# Design review: a minibinder for a bacterial DUF4160 domain-containing protein

The target is a DUF4160 domain-containing protein from bacteria.

Target sequence: MPKYYEFKVCGYYLYYTAHCIIEAMHVHASDKKLTESGSAKFFVKSNGDTTVERQGIISEREVRIIREFIKDNYKDMYLKWNELSNNGFFGE

Starting binder sequence: SKEEQEKMKAANKALVNASKAIEAGDFDGAERFLDTAEAATKEYEKVGPPEVTVFLRDLIKDLRDRLRR

Predicted starting complex, target first:
Amino acid sequence: MPKYYEFKVCGYYLYYTAHCIIEAMHVHASDKKLTESGSAKFFVKSNGDTTVERQGIISEREVRIIREFIKDNYKDMYLKWNELSNNGFFGE
Amino acid sequence: SKEEQEKMKAANKALVNASKAIEAGDFDGAERFLDTAEAATKEYEKVGPPEVTVFLRDLIKDLRDRLRR
Repeated sequence: MPKYYEFKVCGYYLYYTAHCIIEAMHVHASDKKLTESGSAKFFVKSNGDTTVERQGIISEREVRIIREFIKDNYKDMYLKWNELSNNGFFGE
Repeated sequence: SKEEQEKMKAANKALVNASKAIEAGDFDGAERFLDTAEAATKEYEKVGPPEVTVFLRDLIKDLRDRLRR
């Protein structure tokens, strides 16, 4: 699963899955294996706002921290997303 | 729409290529890719939502700023 960064945000890797071929831009968060199961999942809009599709294993506080990180970094993450996906932002 | 997606793909490809050129130190190539991205964004604007157009222009500006510092 491609990681957006080699570093963790509040203890979690941010990554995307093979569903990038069919889905709008998304971010998974997990502290263990980079899988679909148990991971948090966010869809990303063109202004960096997110929709929380699934909270997974992370707390409400961690959700807020991760959403703020995405809001601050979505342009860079978009470039990384487009290395494997031709799909755009959520809600477009 | 299929037309919207095709024009978005052209802009995205140019932006990814510009980013890769910057990483490789090919700044002349990056400028040419950014010119391509700008032209593709102009075509996208005709058929796509304005919010995405704003995003694409902001990203182009950010990458040009990285080249010129």

All structures here are computed rather than measured, so every effect on binding is a prediction.

## p.Asp62Trp

The substitution p.Asp62Trp, in binder helix 3, is predicted to be harmless but brings no gain. Asp62 forms a salt bridge with target Lys75. Tryptophan gives that up and lies against target Lys75 and Asp76, while binder Leu59 gains contact with target Tyr78. The added packing may roughly repay the lost charge pair. The starting design remains the running best.

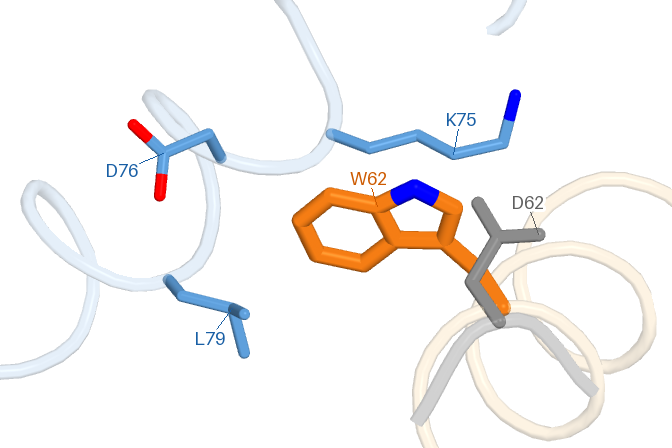
Binder p.Asp62Trp is shown with the old side chain in gray, the new one in orange, and target Lys75, Asp76 and Leu79 in blue. Throughout, dashed lines are the polar contacts of just the one model drawn; the discussion ignores those that don't recur across predictions.

## p.Lys9Gln, p.Glu51His and p.Asp58Glu

Together, p.Lys9Gln, p.Glu51His and p.Asp58Glu are neither favored nor disfavored by the calculation. In helix 1, Gln9 keeps the lysine's contact with target Asn86 and adds a hydrogen bond to its backbone, and binder Met8 reaches target Gly88. In helix 3, His51 removes a negative charge near target Glu92 but only grazes that residue and Ser46. Glu58 turns a marginal contact with target Lys75 into a salt bridge. These changes look useful, so the contacts do not explain the flat result. None is carried forward.

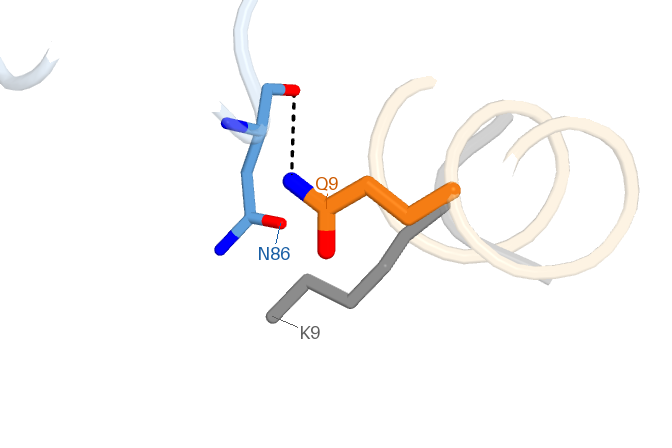
Binder p.Lys9Gln is shown beside target Asn86.

## p.Val16Met

The calculation is indifferent to p.Val16Met in helix 1. Valine rests against target Asn82, and the longer methionine extends that contact to Glu83. Laying a flexible, nonpolar side chain across polar residues probably earns little, and Val16 stays.

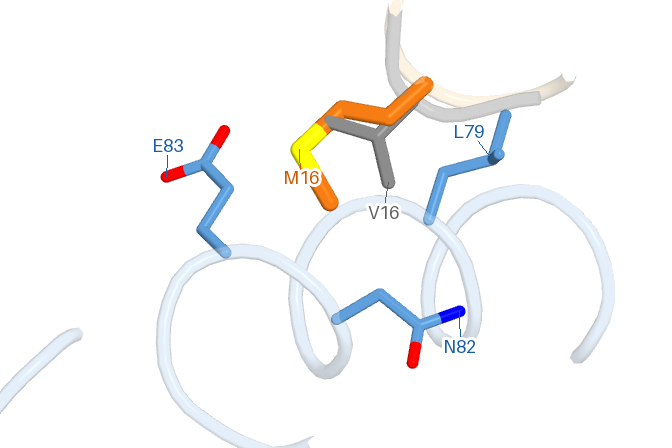
Binder p.Val16Met appears with target Leu79, Asn82 and Glu83.

## p.Phe55Leu, p.Asp58Thr and p.Leu59Asp

Combining p.Phe55Leu, p.Asp58Thr and p.Leu59Asp in helix 3 is predicted to be very harmful. In the running best, Phe55 nestles among target Tyr74, Lys75, Tyr78 and Phe89, Leu59 meets target Leu79, and Asp58 only brushes target Lys75. The variant cannot be placed reliably on the target, so its contacts are unknown. Losing an aromatic ring and putting a carboxylate against a leucine could each spoil this largely nonpolar patch, but their effects cannot be separated here. The variant is dropped.

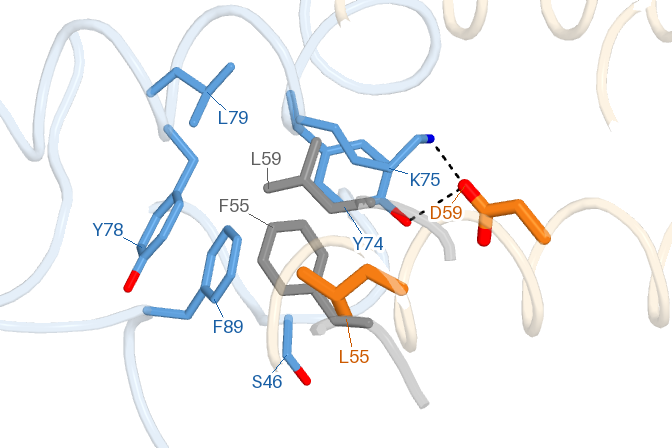
Binder p.Phe55Leu and p.Leu59Asp are shown with target residues including Tyr74, Tyr78, Leu79 and Phe89.

## p.Asn12Leu, p.Val16Leu and p.Glu51Gln

The calculation strongly disfavors the variant carrying p.Asn12Leu, p.Val16Leu and p.Glu51Gln, and it yields no dependable bound structure. In helix 1 of the running best, Asn12 fits against target Tyr78 and Asn82 and hydrogen-bonds to both, which a leucine side chain cannot do. The other substitutions enlarge a residue facing target Asn82 and neutralize one near target Glu92. Loss of the hydrogen bonds is a plausible cause, though this variant does not isolate it. The running best is unchanged.

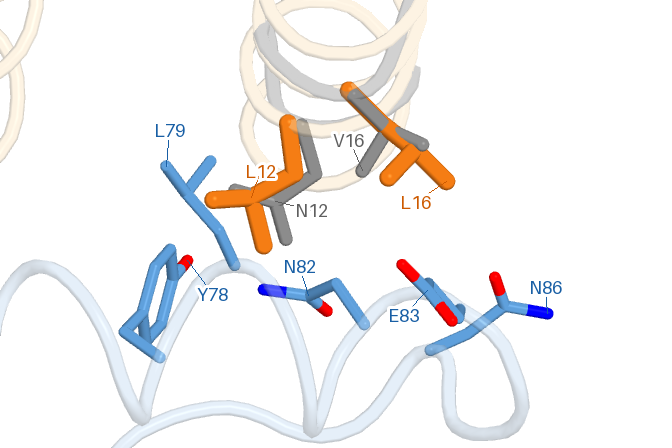
Binder p.Asn12Leu and p.Val16Leu are overlaid on the earlier design's pose, near target Tyr78, Leu79, Asn82, Glu83 and Asn86.

## p.Leu63Phe

On its own, p.Leu63Phe is predicted to do substantial harm. Leu63, in helix 3, makes only glancing contact with target Leu79, yet with phenylalanine the binder has no convincing position on the target. So small a contact does not explain the loss, although the rigid ring might crowd the interface or the binder's own helices. Leucine is retained.

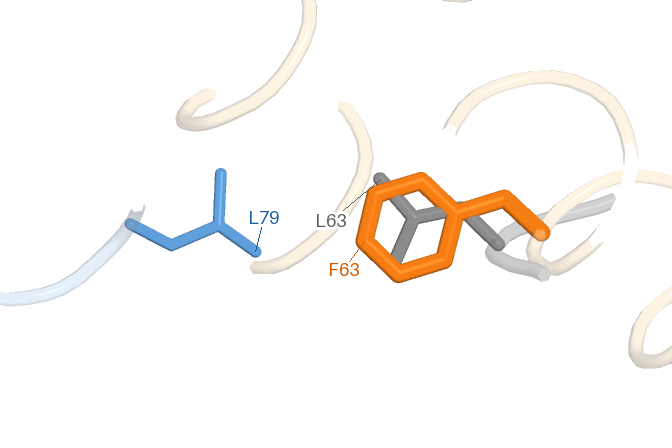
Binder p.Leu63Phe is shown next to target Leu79.

## p.Leu59Arg

The helix 3 substitution p.Leu59Arg is heavily disfavored by the calculation. Leu59 makes a hydrophobic contact with target Leu79, whereas the arginine variant gives no trustworthy complex. A charged group is costly to remove from water, and a leucine offers nothing in return. That reading also fits the earlier variant containing Asp59, suggesting that neither charge suits this position. Leu59 stays.

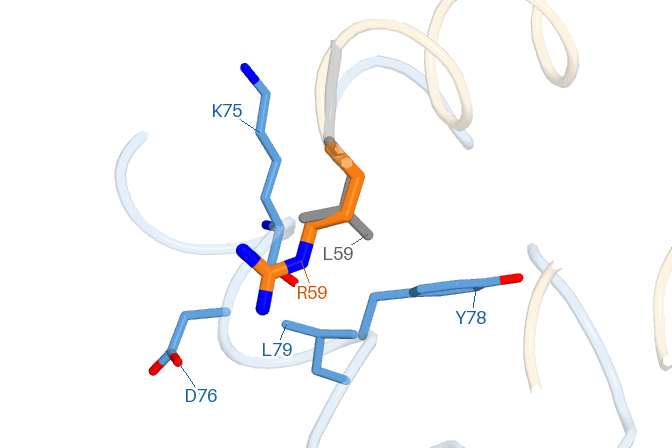
Binder p.Leu59Arg is superimposed on the earlier design's pose, with target Lys75, Asp76, Tyr78 and Leu79.

## p.Ser19Val, p.Phe55Ile and p.Asp58Trp

The set of p.Ser19Val, p.Phe55Ile and p.Asp58Trp is predicted to be highly harmful, and its placement on the target is uncertain. Ser19 in helix 1 and Asp58 in helix 3 originally just skim target Leu79 and Lys75, respectively, while Phe55 engages the target's aromatic cluster. Branched isoleucine may be a poor replacement for a flat ring there, although the added bulk at the other positions could also contribute. None of the substitutions is kept.

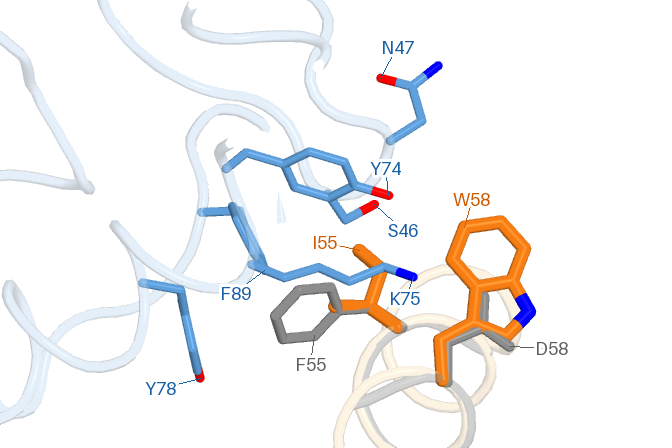
Binder p.Phe55Ile and p.Asp58Trp are laid onto the earlier design's pose, with target residues including Tyr74, Lys75, Tyr78 and Phe89.

## p.Glu51Ser

The calculation favors p.Glu51Ser, near the start of helix 3. Glu51 holds a negative charge close to Glu92, in a target loop. Serine is short and neutral, and its hydroxyl forms a hydrogen bond with that same residue. The likely benefit is the exchange of a repulsion for an attraction. Neutrality alone may be insufficient, since the variants containing His51 and Gln51 bring no gain, but their other substitutions cloud the comparison. This variant becomes the running best.

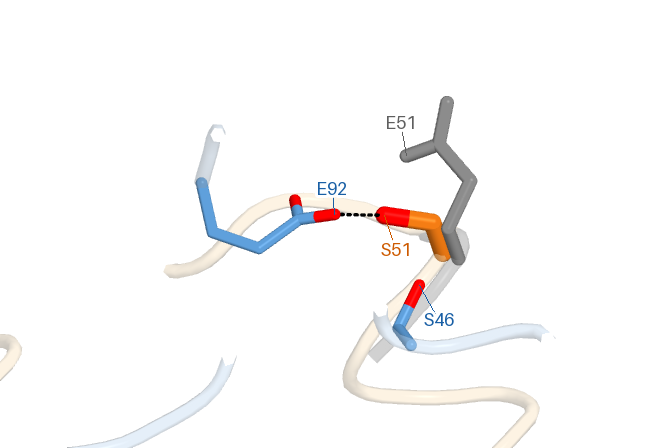
Binder p.Glu51Ser appears with target Ser46 and Glu92.

## p.Asn12Asp, p.Val16Ile and p.Ser51Asp

Introducing p.Asn12Asp, p.Val16Ile and p.Ser51Asp is predicted to be very harmful. Asp12 keeps the hydrogen bond and packing with target Tyr78 but loses both with Asn82. Ile16 touches target Asn82 much as valine does. Asp51 gives up the hydrogen bond to target Glu92 and restores a like charge beside it. Both new carboxylates are reasonable suspects, and neither can be singled out. The running best keeps Asn12, Val16 and Ser51.

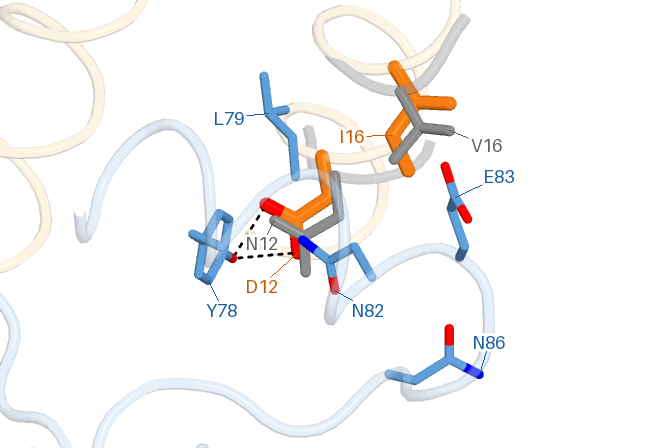
Binder p.Asn12Asp and p.Val16Ile are shown with target Tyr78, Leu79, Asn82, Glu83 and Asn86.

## p.Asn12Glu, p.Val16Arg and p.Val52Tyr

The variant with p.Asn12Glu, p.Val16Arg and p.Val52Tyr is strongly disfavored by the calculation. The binder docks differently, and these positions leave their former target partners, Tyr78, Asn82 and Glu92. Glu12 and Tyr52 now lie against target Ile21. Arg16 touches target Ile22 and hydrogen-bonds to the target's Ile21 backbone and to Asn87. The larger side chains may no longer fit the original arrangement, and the new contacts apparently do not compensate. The variant is set aside.

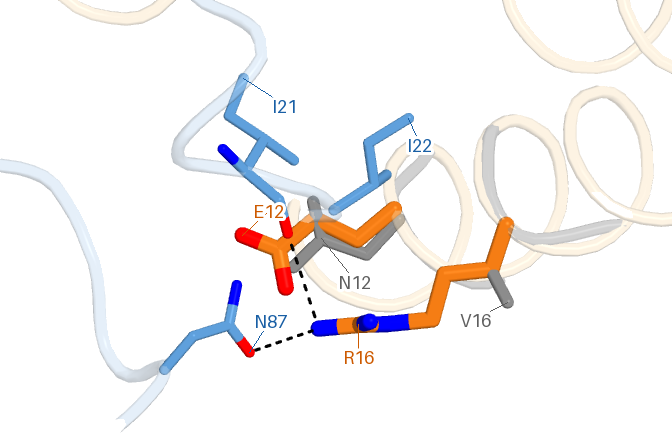
Binder p.Asn12Glu and p.Val16Arg are shown with target Ile21, Ile22 and Asn87, with the old binder overlaid on the new pose.

## p.Lys9Val

In helix 1, p.Lys9Val is predicted to be helpful. Valine preserves the contact with target Asn86, and neighboring binder Met8 settles against target Gly88. A compact, uncharged side chain may sit more comfortably on this loop than a long, mobile lysine. The Met8 contact also appears in the Gln9 variant without a net gain, so it is unlikely to be the whole explanation. Val9 joins Ser51 in the running best.

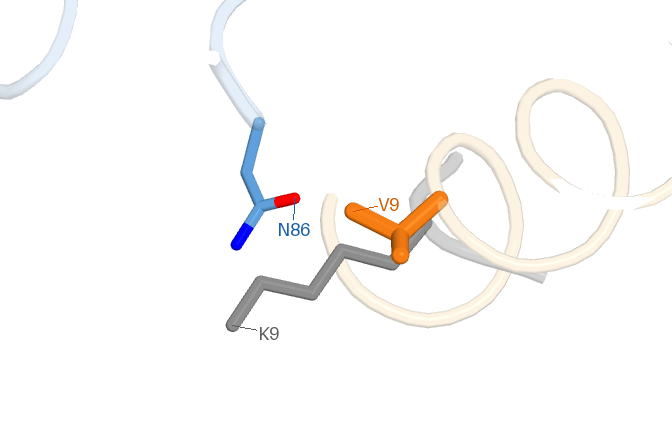
Binder p.Lys9Val is shown against target Asn86.

## p.Ile60Thr, p.Leu67Ala and p.Arg69Gln

As a group, p.Ile60Thr, p.Leu67Ala and p.Arg69Gln are favored by the calculation. Positions 60 and 67 lie in helix 3 and position 69 in the binder's tail, and none has a persistent contact with the target before or after. The visible change is elsewhere, where binder Leu63 now packs against target Leu79. Smaller side chains might let helix 3 settle differently, but the contacts do not establish this, and no single substitution can take the credit. All three are carried forward.

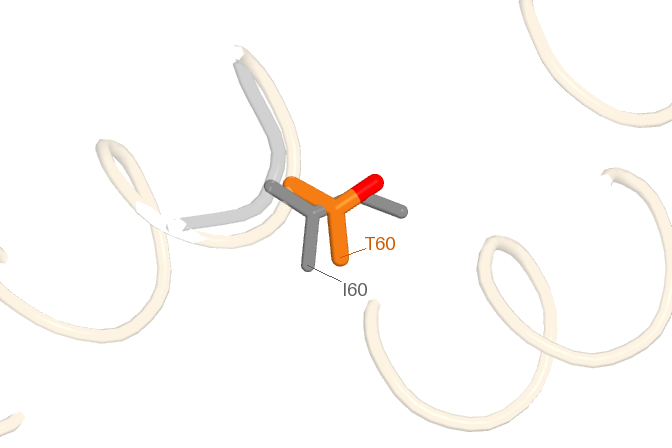
Binder p.Ile60Thr is shown with no target residue near enough to draw.

## p.Val9Ile

The substitution p.Val9Ile is predicted to be harmless, with no advantage over the running best. Isoleucine meets target Asn86 as valine does, while binder Pro49, in a loop, loses its contact with target Glu92. Position 9 seems to accept either branched, nonpolar side chain. Valine is retained.

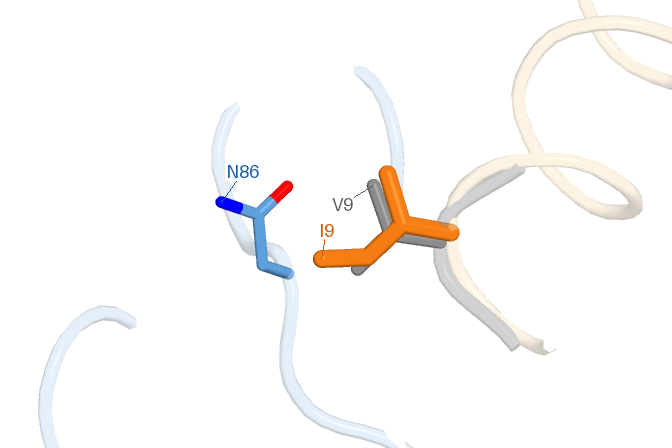
Binder p.Val9Ile appears beside target Asn86.

## p.Asn12Ser

The calculation shows no real preference for or against p.Asn12Ser. Serine keeps the hydrogen bond and packing with target Tyr78, but both it and binder Val16 lose contact with target Asn82. Binder Gln5 meanwhile gains a hydrogen bond to the backbone of target Asn86, which may offset the loss. Asp12 also keeps Tyr78, yet in a strongly disfavored variant, so its charge or its accompanying substitutions may account for the difference. Asn12 stays.

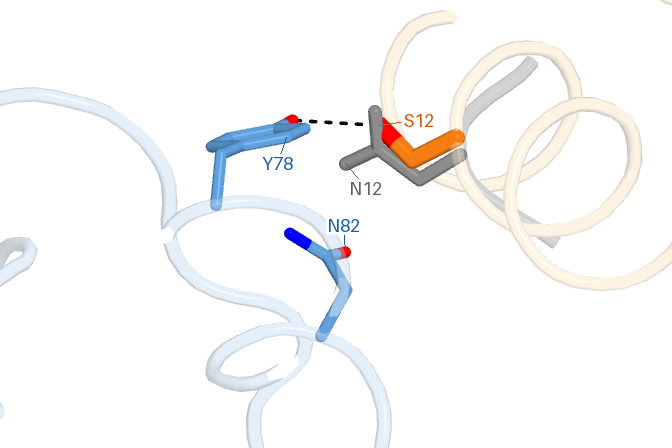
Binder p.Asn12Ser is shown with target Tyr78 and Asn82.

## p.Asn12Arg

At the same position, p.Asn12Arg is predicted to be severely harmful. Arginine still touches target Asn82, but it leaves Tyr78 and reaches to Asn86, where it packs and forms hydrogen bonds, including to the backbone. Binder Met8, Val9 and Val16 lose their contacts with target Gly88, Asn86 and Leu79, respectively. The long side chain appears to unseat helix 1, at a cost that its new bonds cannot cover. It is not kept.

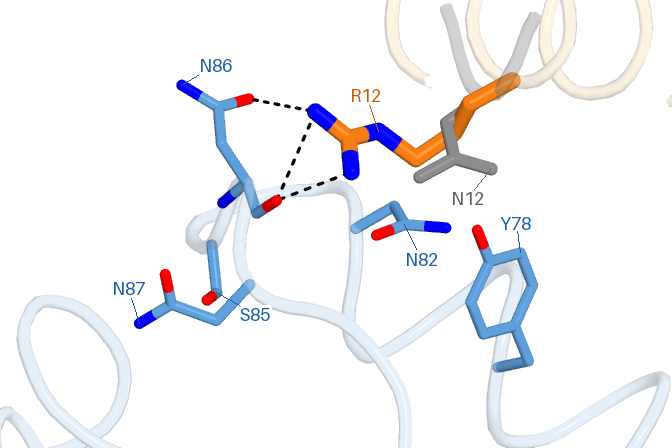
Binder p.Asn12Arg is shown among target Tyr78, Asn82, Ser85, Asn86 and Asn87.

## p.Asn12Leu

Taken alone, p.Asn12Leu is strongly disfavored by the calculation, and no reliable binding geometry emerges. Leucine resembles asparagine in shape but lacks the amide that bonds to target Tyr78 and Asn82. Alongside the tolerated serine, this suggests that the site needs polarity as well as modest size. It also means that Leu12 could suffice to explain the earlier combination containing it. The running best stands.

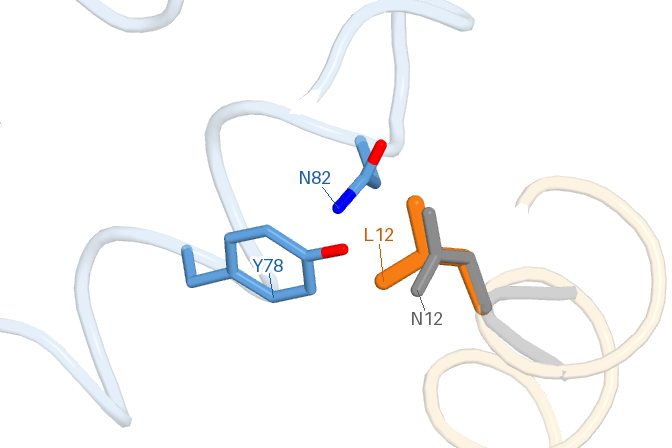
Binder p.Asn12Leu is overlaid on the earlier design's pose, beside target Tyr78 and Asn82.

## p.Leu63Lys

The substitution p.Leu63Lys is predicted to be very harmful. In the running best, Leu63 rests on target Leu79, and with lysine the complex can no longer be modeled with confidence. Charge probably disrupts this hydrophobic patch. Since phenylalanine is also strongly disfavored here, shape seems to matter along with nonpolar character. Leu63 is retained.

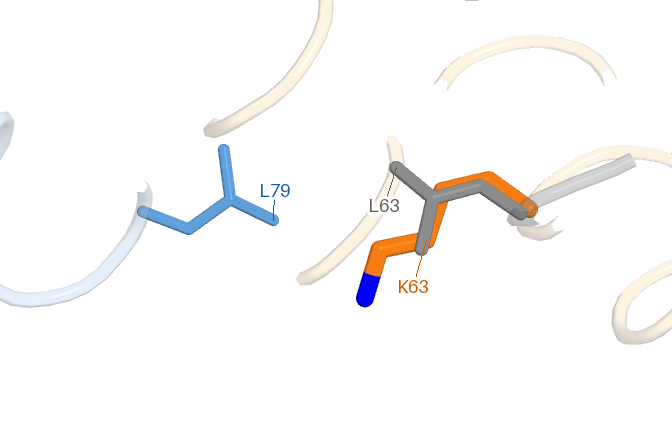
Binder p.Leu63Lys appears next to target Leu79.

## The final design

The best design overall carries p.Lys9Val, p.Glu51Ser, p.Ile60Thr, p.Leu67Ala and p.Arg69Gln. The calculation strongly favors it over the start, and its interface is predicted with confidence.

Final binder sequence: SKEEQEKMVAANKALVNASKAIEAGDFDGAERFLDTAEAATKEYEKVGPPSVTVFLRDLTKDLRDRARQ

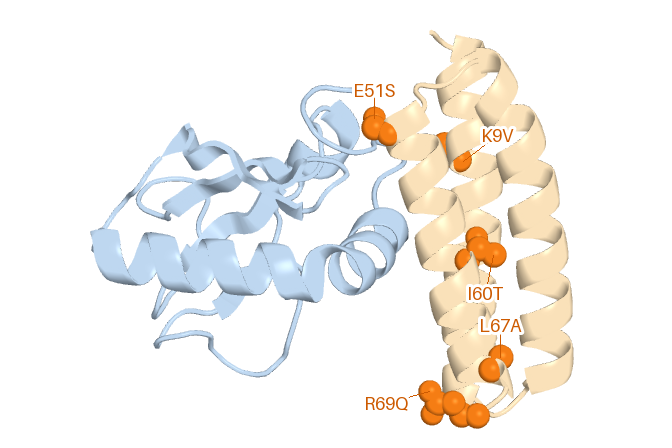
The final complex is shown with the target in pale blue, the binder in pale orange, and side chains that differ from the start as orange spheres.

## What this target wants from a binder

The predictions favor a nonpolar stripe along binder helix 3, with an aromatic Phe55 against target Tyr74, Lys75, Tyr78 and Phe89, and leucines at 59 and 63 against target Leu79. Charge at either leucine, or a ring at 63, is best avoided. Replacing Phe55 also looks risky, though that evidence comes only from combined substitutions.

On helix 1, the predictions favor a small, neutral, polar residue at position 12 that hydrogen-bonds to target Tyr78. Asparagine, which also bonds to target Asn82, and serine both serve, while leucine and arginine are strongly disfavored. Valine or isoleucine suits position 9 against target Asn86, with binder Met8 on target Gly88. Position 16 accepts valine or methionine beside target Asn82.

Near target Glu92, the preferred residue at binder position 51 is a hydrogen-bonding serine rather than an acid, with Pro49 and Val52 packing alongside. Salt bridges from binder Lys20 to target Glu83 and from binder Asp62 to target Lys75 complete the modeled interface, although the latter can be traded for tryptophan packing. Away from the contact surface, the predictions favor binder Thr60, Ala67 and Gln69 as a set.